# Nanobody design against a DUF1573 domain-containing protein

The target is a DUF1573 domain-containing protein from Flammeovirgaceae.

Target sequence: MKIITKYILLFSLFLLTSLSHAQENEEDWQELSIQDGVEFVWMKTSSKISGNLNVVIKVKNTNPYKVFVAFEPTFICSEDKEENQPKEEIYLEADTEPSLHSFRVCTLENEPSVELKNLIIRKEN

Starting nanobody (numbered sequentially, like the target): QVQLVESGGGLVQPGGSLRLSCAASGSDSDLFNMGWYRQAPGKQRELVAHILLDRFIYYADSVKGRFTISRDNAKNTVYLQMNSLKPEDTAVYYCNEASYIIIPPGGITVGGADSWGQGTQVTVSS

The two are predicted to dock like this:
Amino acid sequence: MKIITKYILLFSLFLLTSLSHAQENEEDWQELSIQDGVEFVWMKTSSKISGNLNVVIKVKNTNPYKVFVAFEPTFICSEDKEENQPKEEIYLEADTEPSLHSFRVCTLENEPSVELKNLIIRKEN
Amino acid sequence: QVQLVESGGGLVQPGGSLRLSCAASGSDSDLFNMGWYRQAPGKQRELVAHILLDRFIYYADSVKGRFTISRDNAKNTVYLQMNSLKPEDTAVYYCNEASYIIIPPGGITVGGADSWGQGTQVTVSS
């Protein structure tokens, strides 16, 4: 047991350092919504190229059937500033890869939050 | 201000290969959400390949199996390896961050980037 724990710790440390230099790692995802077997998570990254944040919303269908998903992403950049996006409409098969939705929004100094307005999830035949 | 610099273009014969590079000025740039675009004379700029978070990759149908997008994290550089080049691949190639991108399974939708460098010319001619 002690030997196995030592290897798990070393492996975890190596993965964390590698991910922090190469890309945003998996623990940067924040839960946004779980509704009708569809999971929504989001993360932000910076863009020094544009001077904006990149906000990525990941949509995963965990149902054993195809779904239609529609939502209107809204980004709250600060108390008095919202950035709305057009309605997203997607079909997700069962056991498929997640859908990724990336938006250049807000500015680098913001601490944004995300809302999904007018969320629709419908089983498709 | 961070600038993107495309390089690696040139003149090649049909069936030849080129590797394009997209480098950011400065060591701190994050190239996680990058696309390669091309524009031939008299045509609209089109997305050729896109990489998101170093693992979600899209290719236009016209280049699938011939082009490979990749990222070298140590060099903070994005590459486009172009093999089996055809005259139809002749264009100025640009890298840029998409302002809006959706990658559903098997597809992609992009909103235009609004700031472009000079690009790198690729000419495929016998």

All structures and binding changes here are computer predictions, not laboratory measurements.

## CDR3 and the target's strands

The first design combines Tyr100→Arg and Pro105→Gly in the binder's CDR3, and the calculation strongly disfavors it. In the starting nanobody, Tyr100 hydrogen-bonds to target Glu88 and lies against target Phe103, while Pro105 rests on target Leu92, Thr96 and Ser99. The new sequence yields no reliable binding arrangement. Glycine may loosen a loop that proline holds in shape, but the two effects cannot be separated here. The starting nanobody remains the reference.

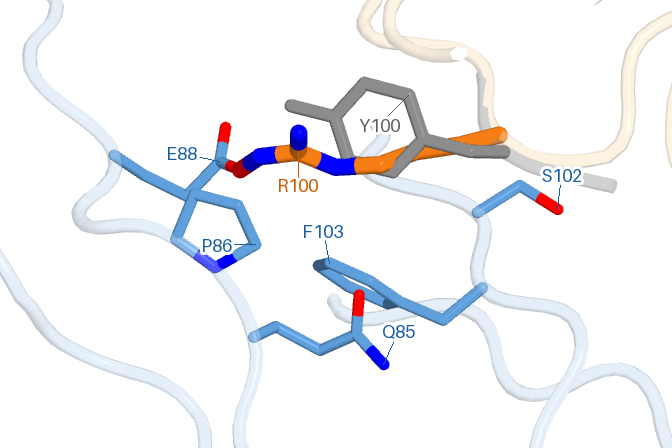
Tyr100→Arg near target Glu88 and Phe103, with the old side chain gray, the new one orange and target residues blue. These views use one predicted model apiece and draw its polar contacts as dashes; only those that persist from model to model count as bonds in the text.

Pairing Tyr100→Arg with Pro104→Tyr is favored. Arg100 keeps the contact with target Phe103 and forms a salt bridge with target Glu88, while Tyr104 settles against target Ser99, which proline only grazed. The binder also shifts: its framework leaves target Lys48 and Ile49, and its Asp28 and Asp30 gain hydrogen bonds to target Asn52 and Ser47, respectively. Since arginine can be accommodated, Gly105 is the likelier problem in the first design. Both replacements enter the new reference.

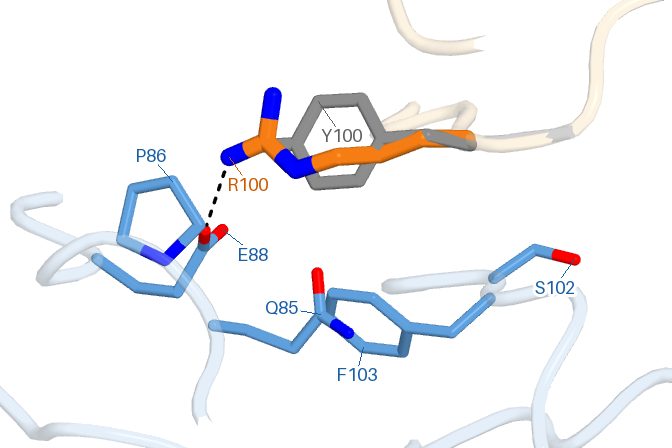
Tyr100→Arg, shown with target Pro86, Glu88 and Phe103.

## CDR2 and neighboring loops

Arg55→Thr with Phe56→Leu, both in CDR2, is disfavored by the calculation. Thr55 reaches target Gln23, where arginine had no stable partner, and Leu56 still meets target Leu100. Binder Tyr104, however, loses target Ser99. Leucine may cover this hydrophobic spot less well than an aromatic ring does.

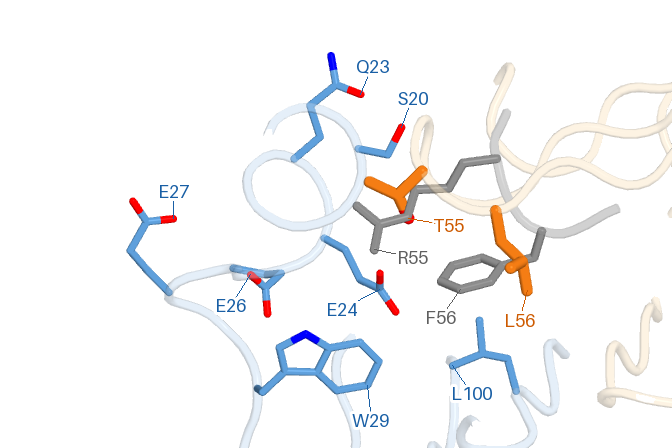
Arg55→Thr and Phe56→Leu, with target Gln23, Trp29 and Leu100.

The calculation strongly disfavors Gly26→Pro in CDR1 together with Leu52→Arg in CDR2. Pro26 loses glycine's faint contact with target Ile49. Arg52 exchanges leucine's partners, target Leu100 and Ser102, for target Val56, and binder Asp28 loses its hydrogen bond. An unpaired charge beside hydrophobic residues could be costly, as could proline's restriction of the backbone.

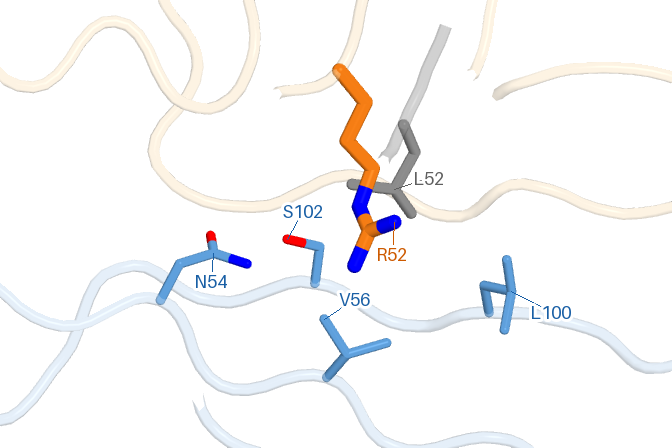
Leu52→Arg among target Val56, Leu100 and Ser102.

## The CDR3 strand pairing

On its own, Ile103→Val is disfavored. The backbone hydrogen bond from this binder position to target Leu100 survives, so the local contacts do not explain the result. Farther away, binder Phe32 gains target Ser47, but the binder's Asp28 and Tyr104 lose their links to target Asn52 and Ser99. Isoleucine's extra carbon may help seat the loop.

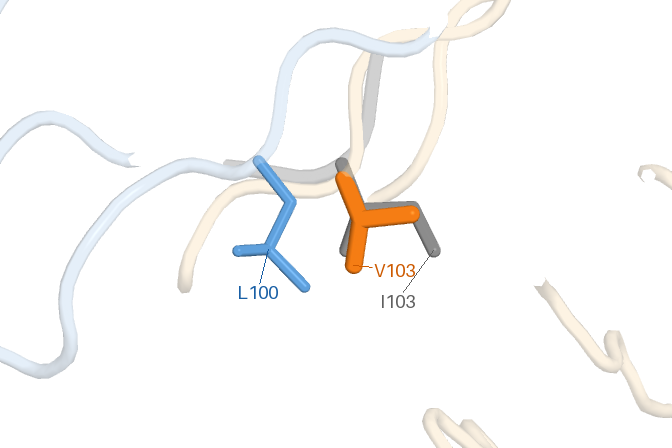
Ile103→Val beside target Leu100.

Ser27→Phe in CDR1 with Ile102→Trp in CDR3 is strongly disfavored. Phe27, like serine, only brushes target Ile49 and Ser50. Trp102 stays against target His101 but loses isoleucine's contact with target Glu88, and the binder's Asp28 and Asp30 both lose hydrogen bonds. Tryptophan may be too bulky here, although an exposed Phe27 could also contribute.

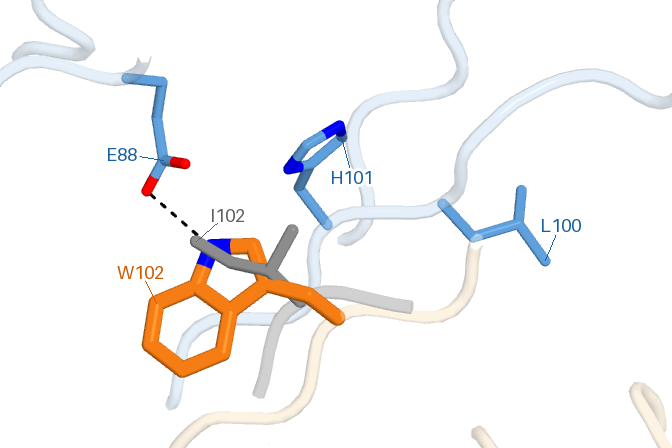
Ile102→Trp, with target Glu88, Leu100 and His101.

## CDR1 and CDR2 on the target's sheet

The calculation disfavors Leu31→Tyr in CDR1 combined with Leu53→Gly in CDR2. Leu31 nestles among target Ser46, Ser47, Asn54 and Arg104, whereas tyrosine meets target Ile49 instead. Gly53 gives up light contacts with target Met43 and Thr45. Binder Asp54 gains a salt bridge to target Lys48, but this apparently does not compensate for the packing lost.

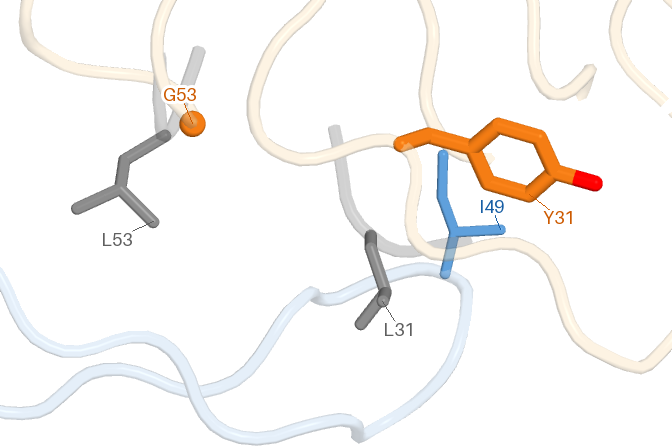
Leu31→Tyr and Leu53→Gly near target Ile49, with the old binder superimposed on the new pose.

Leu52→Ile, made alone, is favored and joins the reference. Isoleucine keeps the contact with target Ser102 but not with target Leu100. Binder Asp28 loses its hydrogen bond, while binder Phe32 gains contacts with target Ser47, Asn52 and Leu53. Branching closer to the backbone may help position CDR1. Phe32 makes some of the same gains in the Arg52 design, however, so those alone are an incomplete explanation.

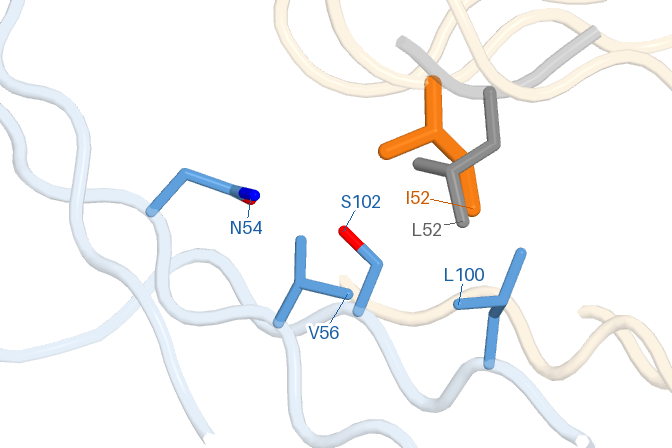
Leu52→Ile, with target Asn54, Val56, Leu100 and Ser102.

Combining Ser27→Thr with Arg55→Tyr is disfavored by the calculation. Thr27 makes only a glancing contact with target Ser50. Tyr55 lies against target Glu24, which arginine only skimmed, and binder Phe32 loses target Arg104. That loss may matter, as may removing a positive charge near an acidic stretch of the target.

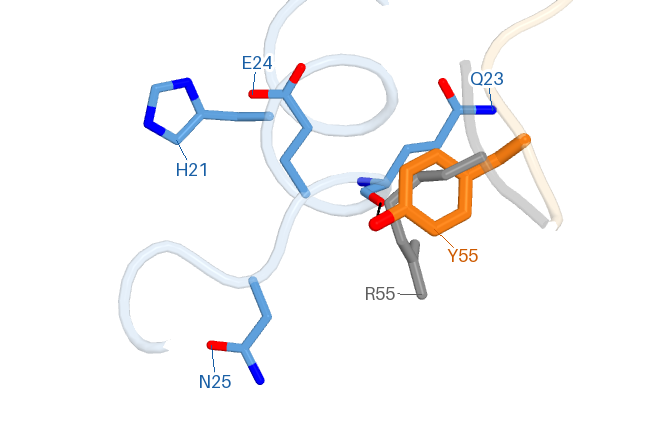
Arg55→Tyr near target Gln23, Glu24 and Asn25.

## Around target Arg104 and Glu88

Asp54→Pro in CDR2 with Ser99→Asp in CDR3 is disfavored. Pro54 adds a contact with target Met43, where aspartate had no regular partner. Asp99 keeps serine's backbone hydrogen bond to target Arg104 and adds a salt bridge to it, while binder Tyr104 loses target Ser99. The local gains do not explain the outcome; proline may strain CDR2, or the added charge may be costly to bury.

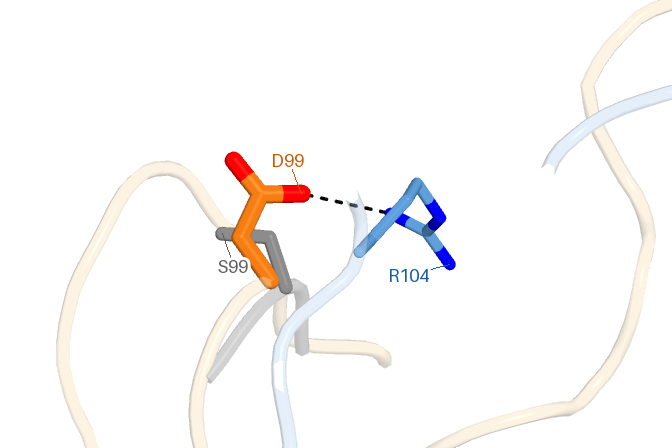
Ser99→Asp beside target Arg104.

The calculation favors the neighboring replacements Ile101→Val and Ile102→Thr. Val101 preserves the backbone hydrogen bond to target Ser102. Where Ile102 simply leaned against target Glu88 and His101, threonine hydrogen-bonds to both. Binder Arg100 also gains target Pro86, though Tyr104 loses target Ser99. A small, branched side chain with a hydroxyl plausibly suits this polar part of the sheet, but valine's share is unknown. The reference takes on both replacements.

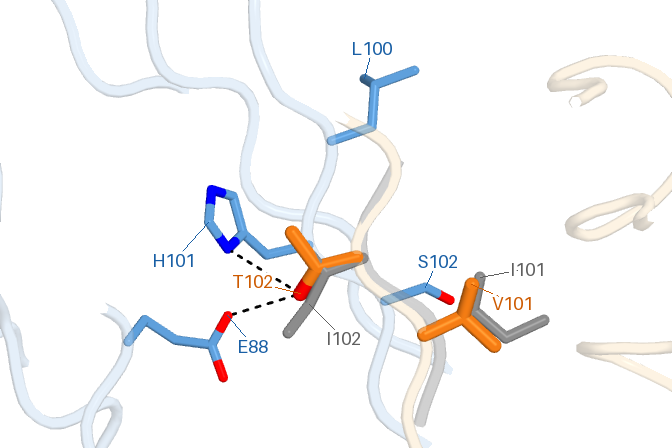
Ile101→Val and Ile102→Thr, with target Glu88, His101 and Ser102.

Arg55→Val together with Glu97→Lys in CDR3 is disfavored. In the current reference, Arg55 forms a salt bridge with target Glu27, and Glu97 forms one with target Arg104. Both disappear: Val55 moves against target His21 and Glu24, and Lys97 places a positive charge near the target's arginine. Binder Asp28 picks up a salt bridge to Arg104, but the poorer charge matching probably outweighs it.

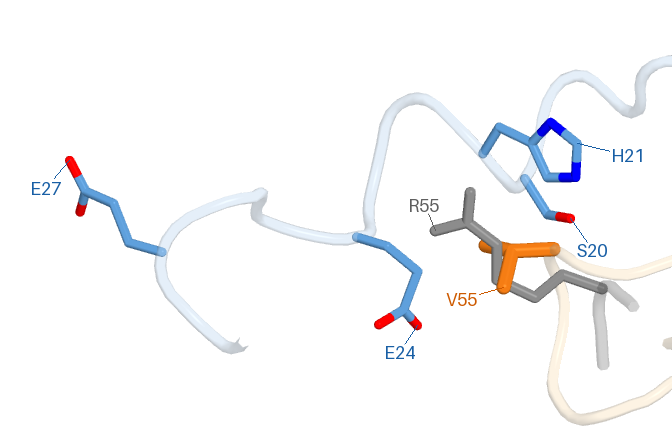
Arg55→Val near target His21, Glu24 and Glu27.

Phe32→Lys in CDR1 with Arg100→Lys is disfavored by the calculation. Phe32 spans target Thr45 to Ser47, Asn52 to Asn54, and Arg104; lysine retains only Asn54. Binder Asp30 also loses its hydrogen bonds and its salt bridge to target Arg104. Lys100 keeps target Phe103 and forms a salt bridge with target Glu88, which Arg100 no longer makes in this reference. The loss of the broad aromatic contact is therefore the likelier cause.

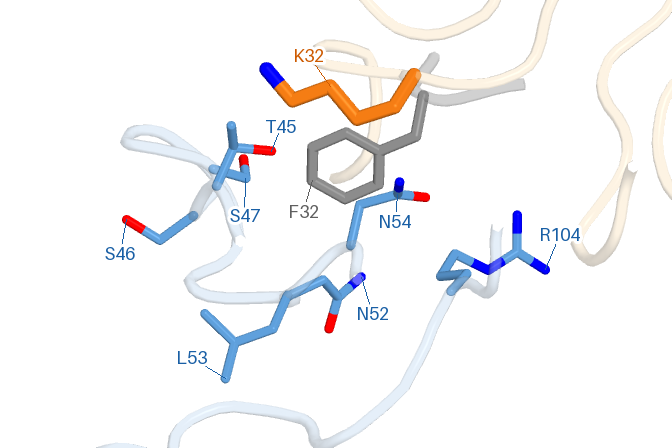
Phe32→Lys, with target Thr45, Ser47, Asn52, Asn54 and Arg104.

## Side chains flanking the strand pairing

The calculation disfavors Arg100→Gly with Pro105→Ser. Arg100 lies against target Pro86 and Phe103, whereas glycine only grazes target Ser102 and Phe103. Ser105 hydrogen-bonds to target Thr96 but gives up proline's contacts with target Leu92 and Glu97. Binder Ser99 also loses its backbone hydrogen bond to target Arg104, suggesting that a more flexible CDR3 pairs less completely with the target strand.

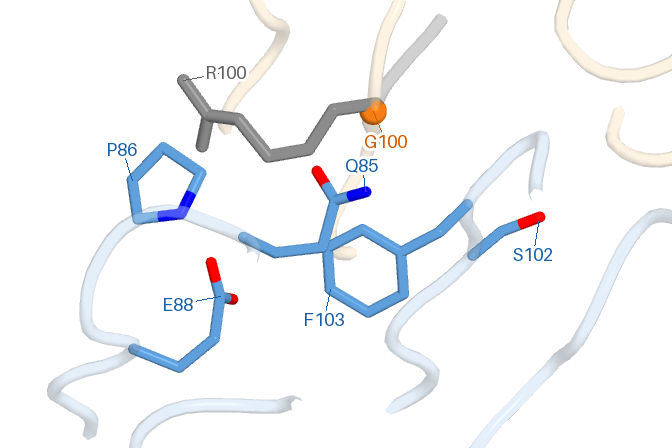
Arg100→Gly, with target Pro86, Ser102 and Phe103.

Phe56→Asn plus Pro105→Trp is disfavored. Phe56 now covers target Trp29, Met43 and Leu100, and asparagine keeps only Leu100. Despite its size, Trp105 retains just target Thr96 from proline's partners. Binder Leu53 gains target Trp29, Met43 and Val56 while leaving target Thr45, which seems an inadequate substitute for the packing lost at the two replaced positions.

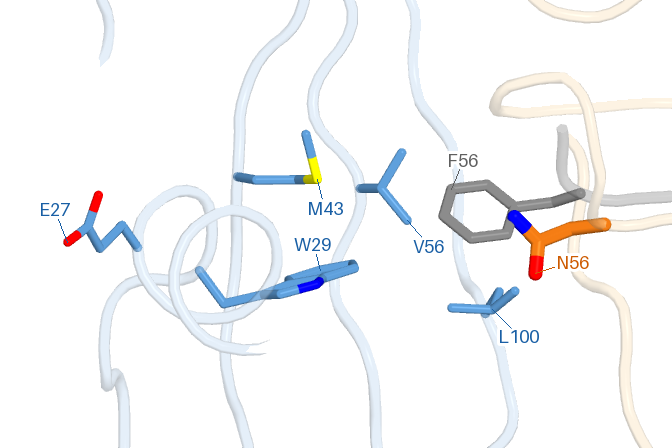
Phe56→Asn near target Trp29, Met43 and Leu100.

Phe56→Lys with Thr102→His is disfavored by the calculation. Lys56 also keeps target Leu100 while losing target Trp29 and Met43. His102 preserves the hydrogen bonds to target Glu88 and His101 and additionally reaches target Phe103, though binder Pro105 loses target Glu97. The contacts point toward the missing aromatic ring at position 56, without ruling out a cost from histidine.

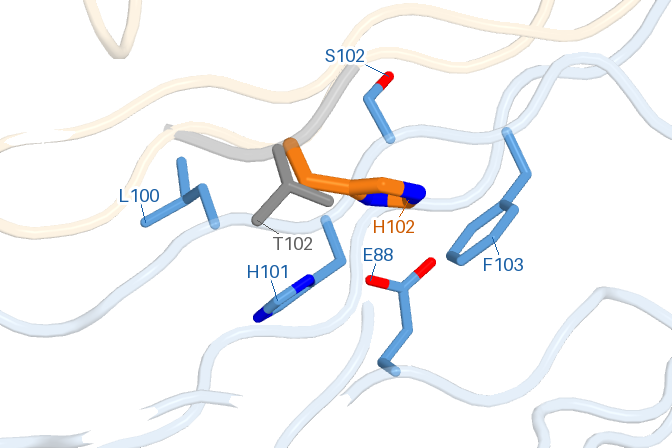
Thr102→His, with target Glu88, His101 and Phe103.

## What the target wants from a binder

The best design carries Leu52→Ile, Tyr100→Arg, Ile101→Val, Ile102→Thr and Pro104→Tyr. The calculation strongly favors it over the starting nanobody and models its interface with confidence.

Final sequence: QVQLVESGGGLVQPGGSLRLSCAASGSDSDLFNMGWYRQAPGKQRELVAHIILDRFIYYADSVKGRFTISRDNAKNTVYLQMNSLKPEDTAVYYCNEASRVTIYPGGITVGGADSWGQGTQVTVSS

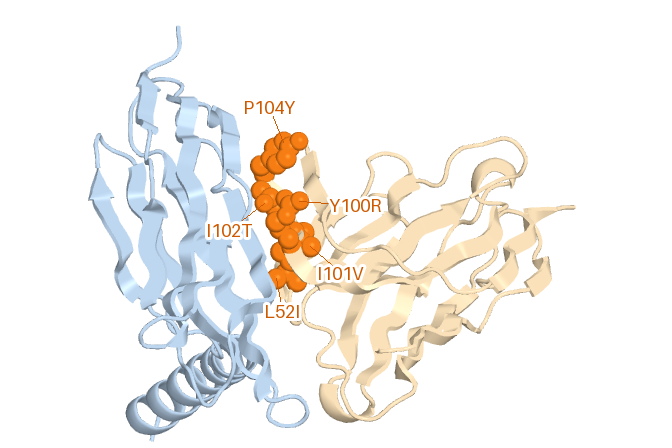
The final complex, with the target pale blue, the binder pale orange and side chains that differ from the start as orange spheres.

The predictions favor a CDR3 that pairs with a target strand, through backbone hydrogen bonds from binder Ser99, Val101 and Ile103 to target Arg104, Ser102 and Leu100. Along it, they favor a long side chain such as Arg100 over target Phe103, a compact hydrogen-bonding residue such as Thr102 by target Glu88 and His101, isoleucine over valine at 103, and proline at 105 against target Leu92. Tyr104 has no steady contact in the final model, so its role is uncertain.

Beside this strand, the favored binder has aromatic Phe32 across the sheet, aromatic Phe56 on target Trp29, Met43 and Leu100, and isoleucine over leucine at 52. Binder Asn33 hydrogen-bonds to target Asn54 and Ser102. Charges are complementary, with binder Asp30 and Glu97 at target Arg104, and binder Arg55 at target Glu27.

The predictions argue against removing the rings at binder positions 32, 56 and 105, placing a positive charge at 52 or 97, or putting tryptophan at 102. These cautions come from paired replacements, so each is an inference; only the preferences for Ile52 and Ile103 are tested in isolation.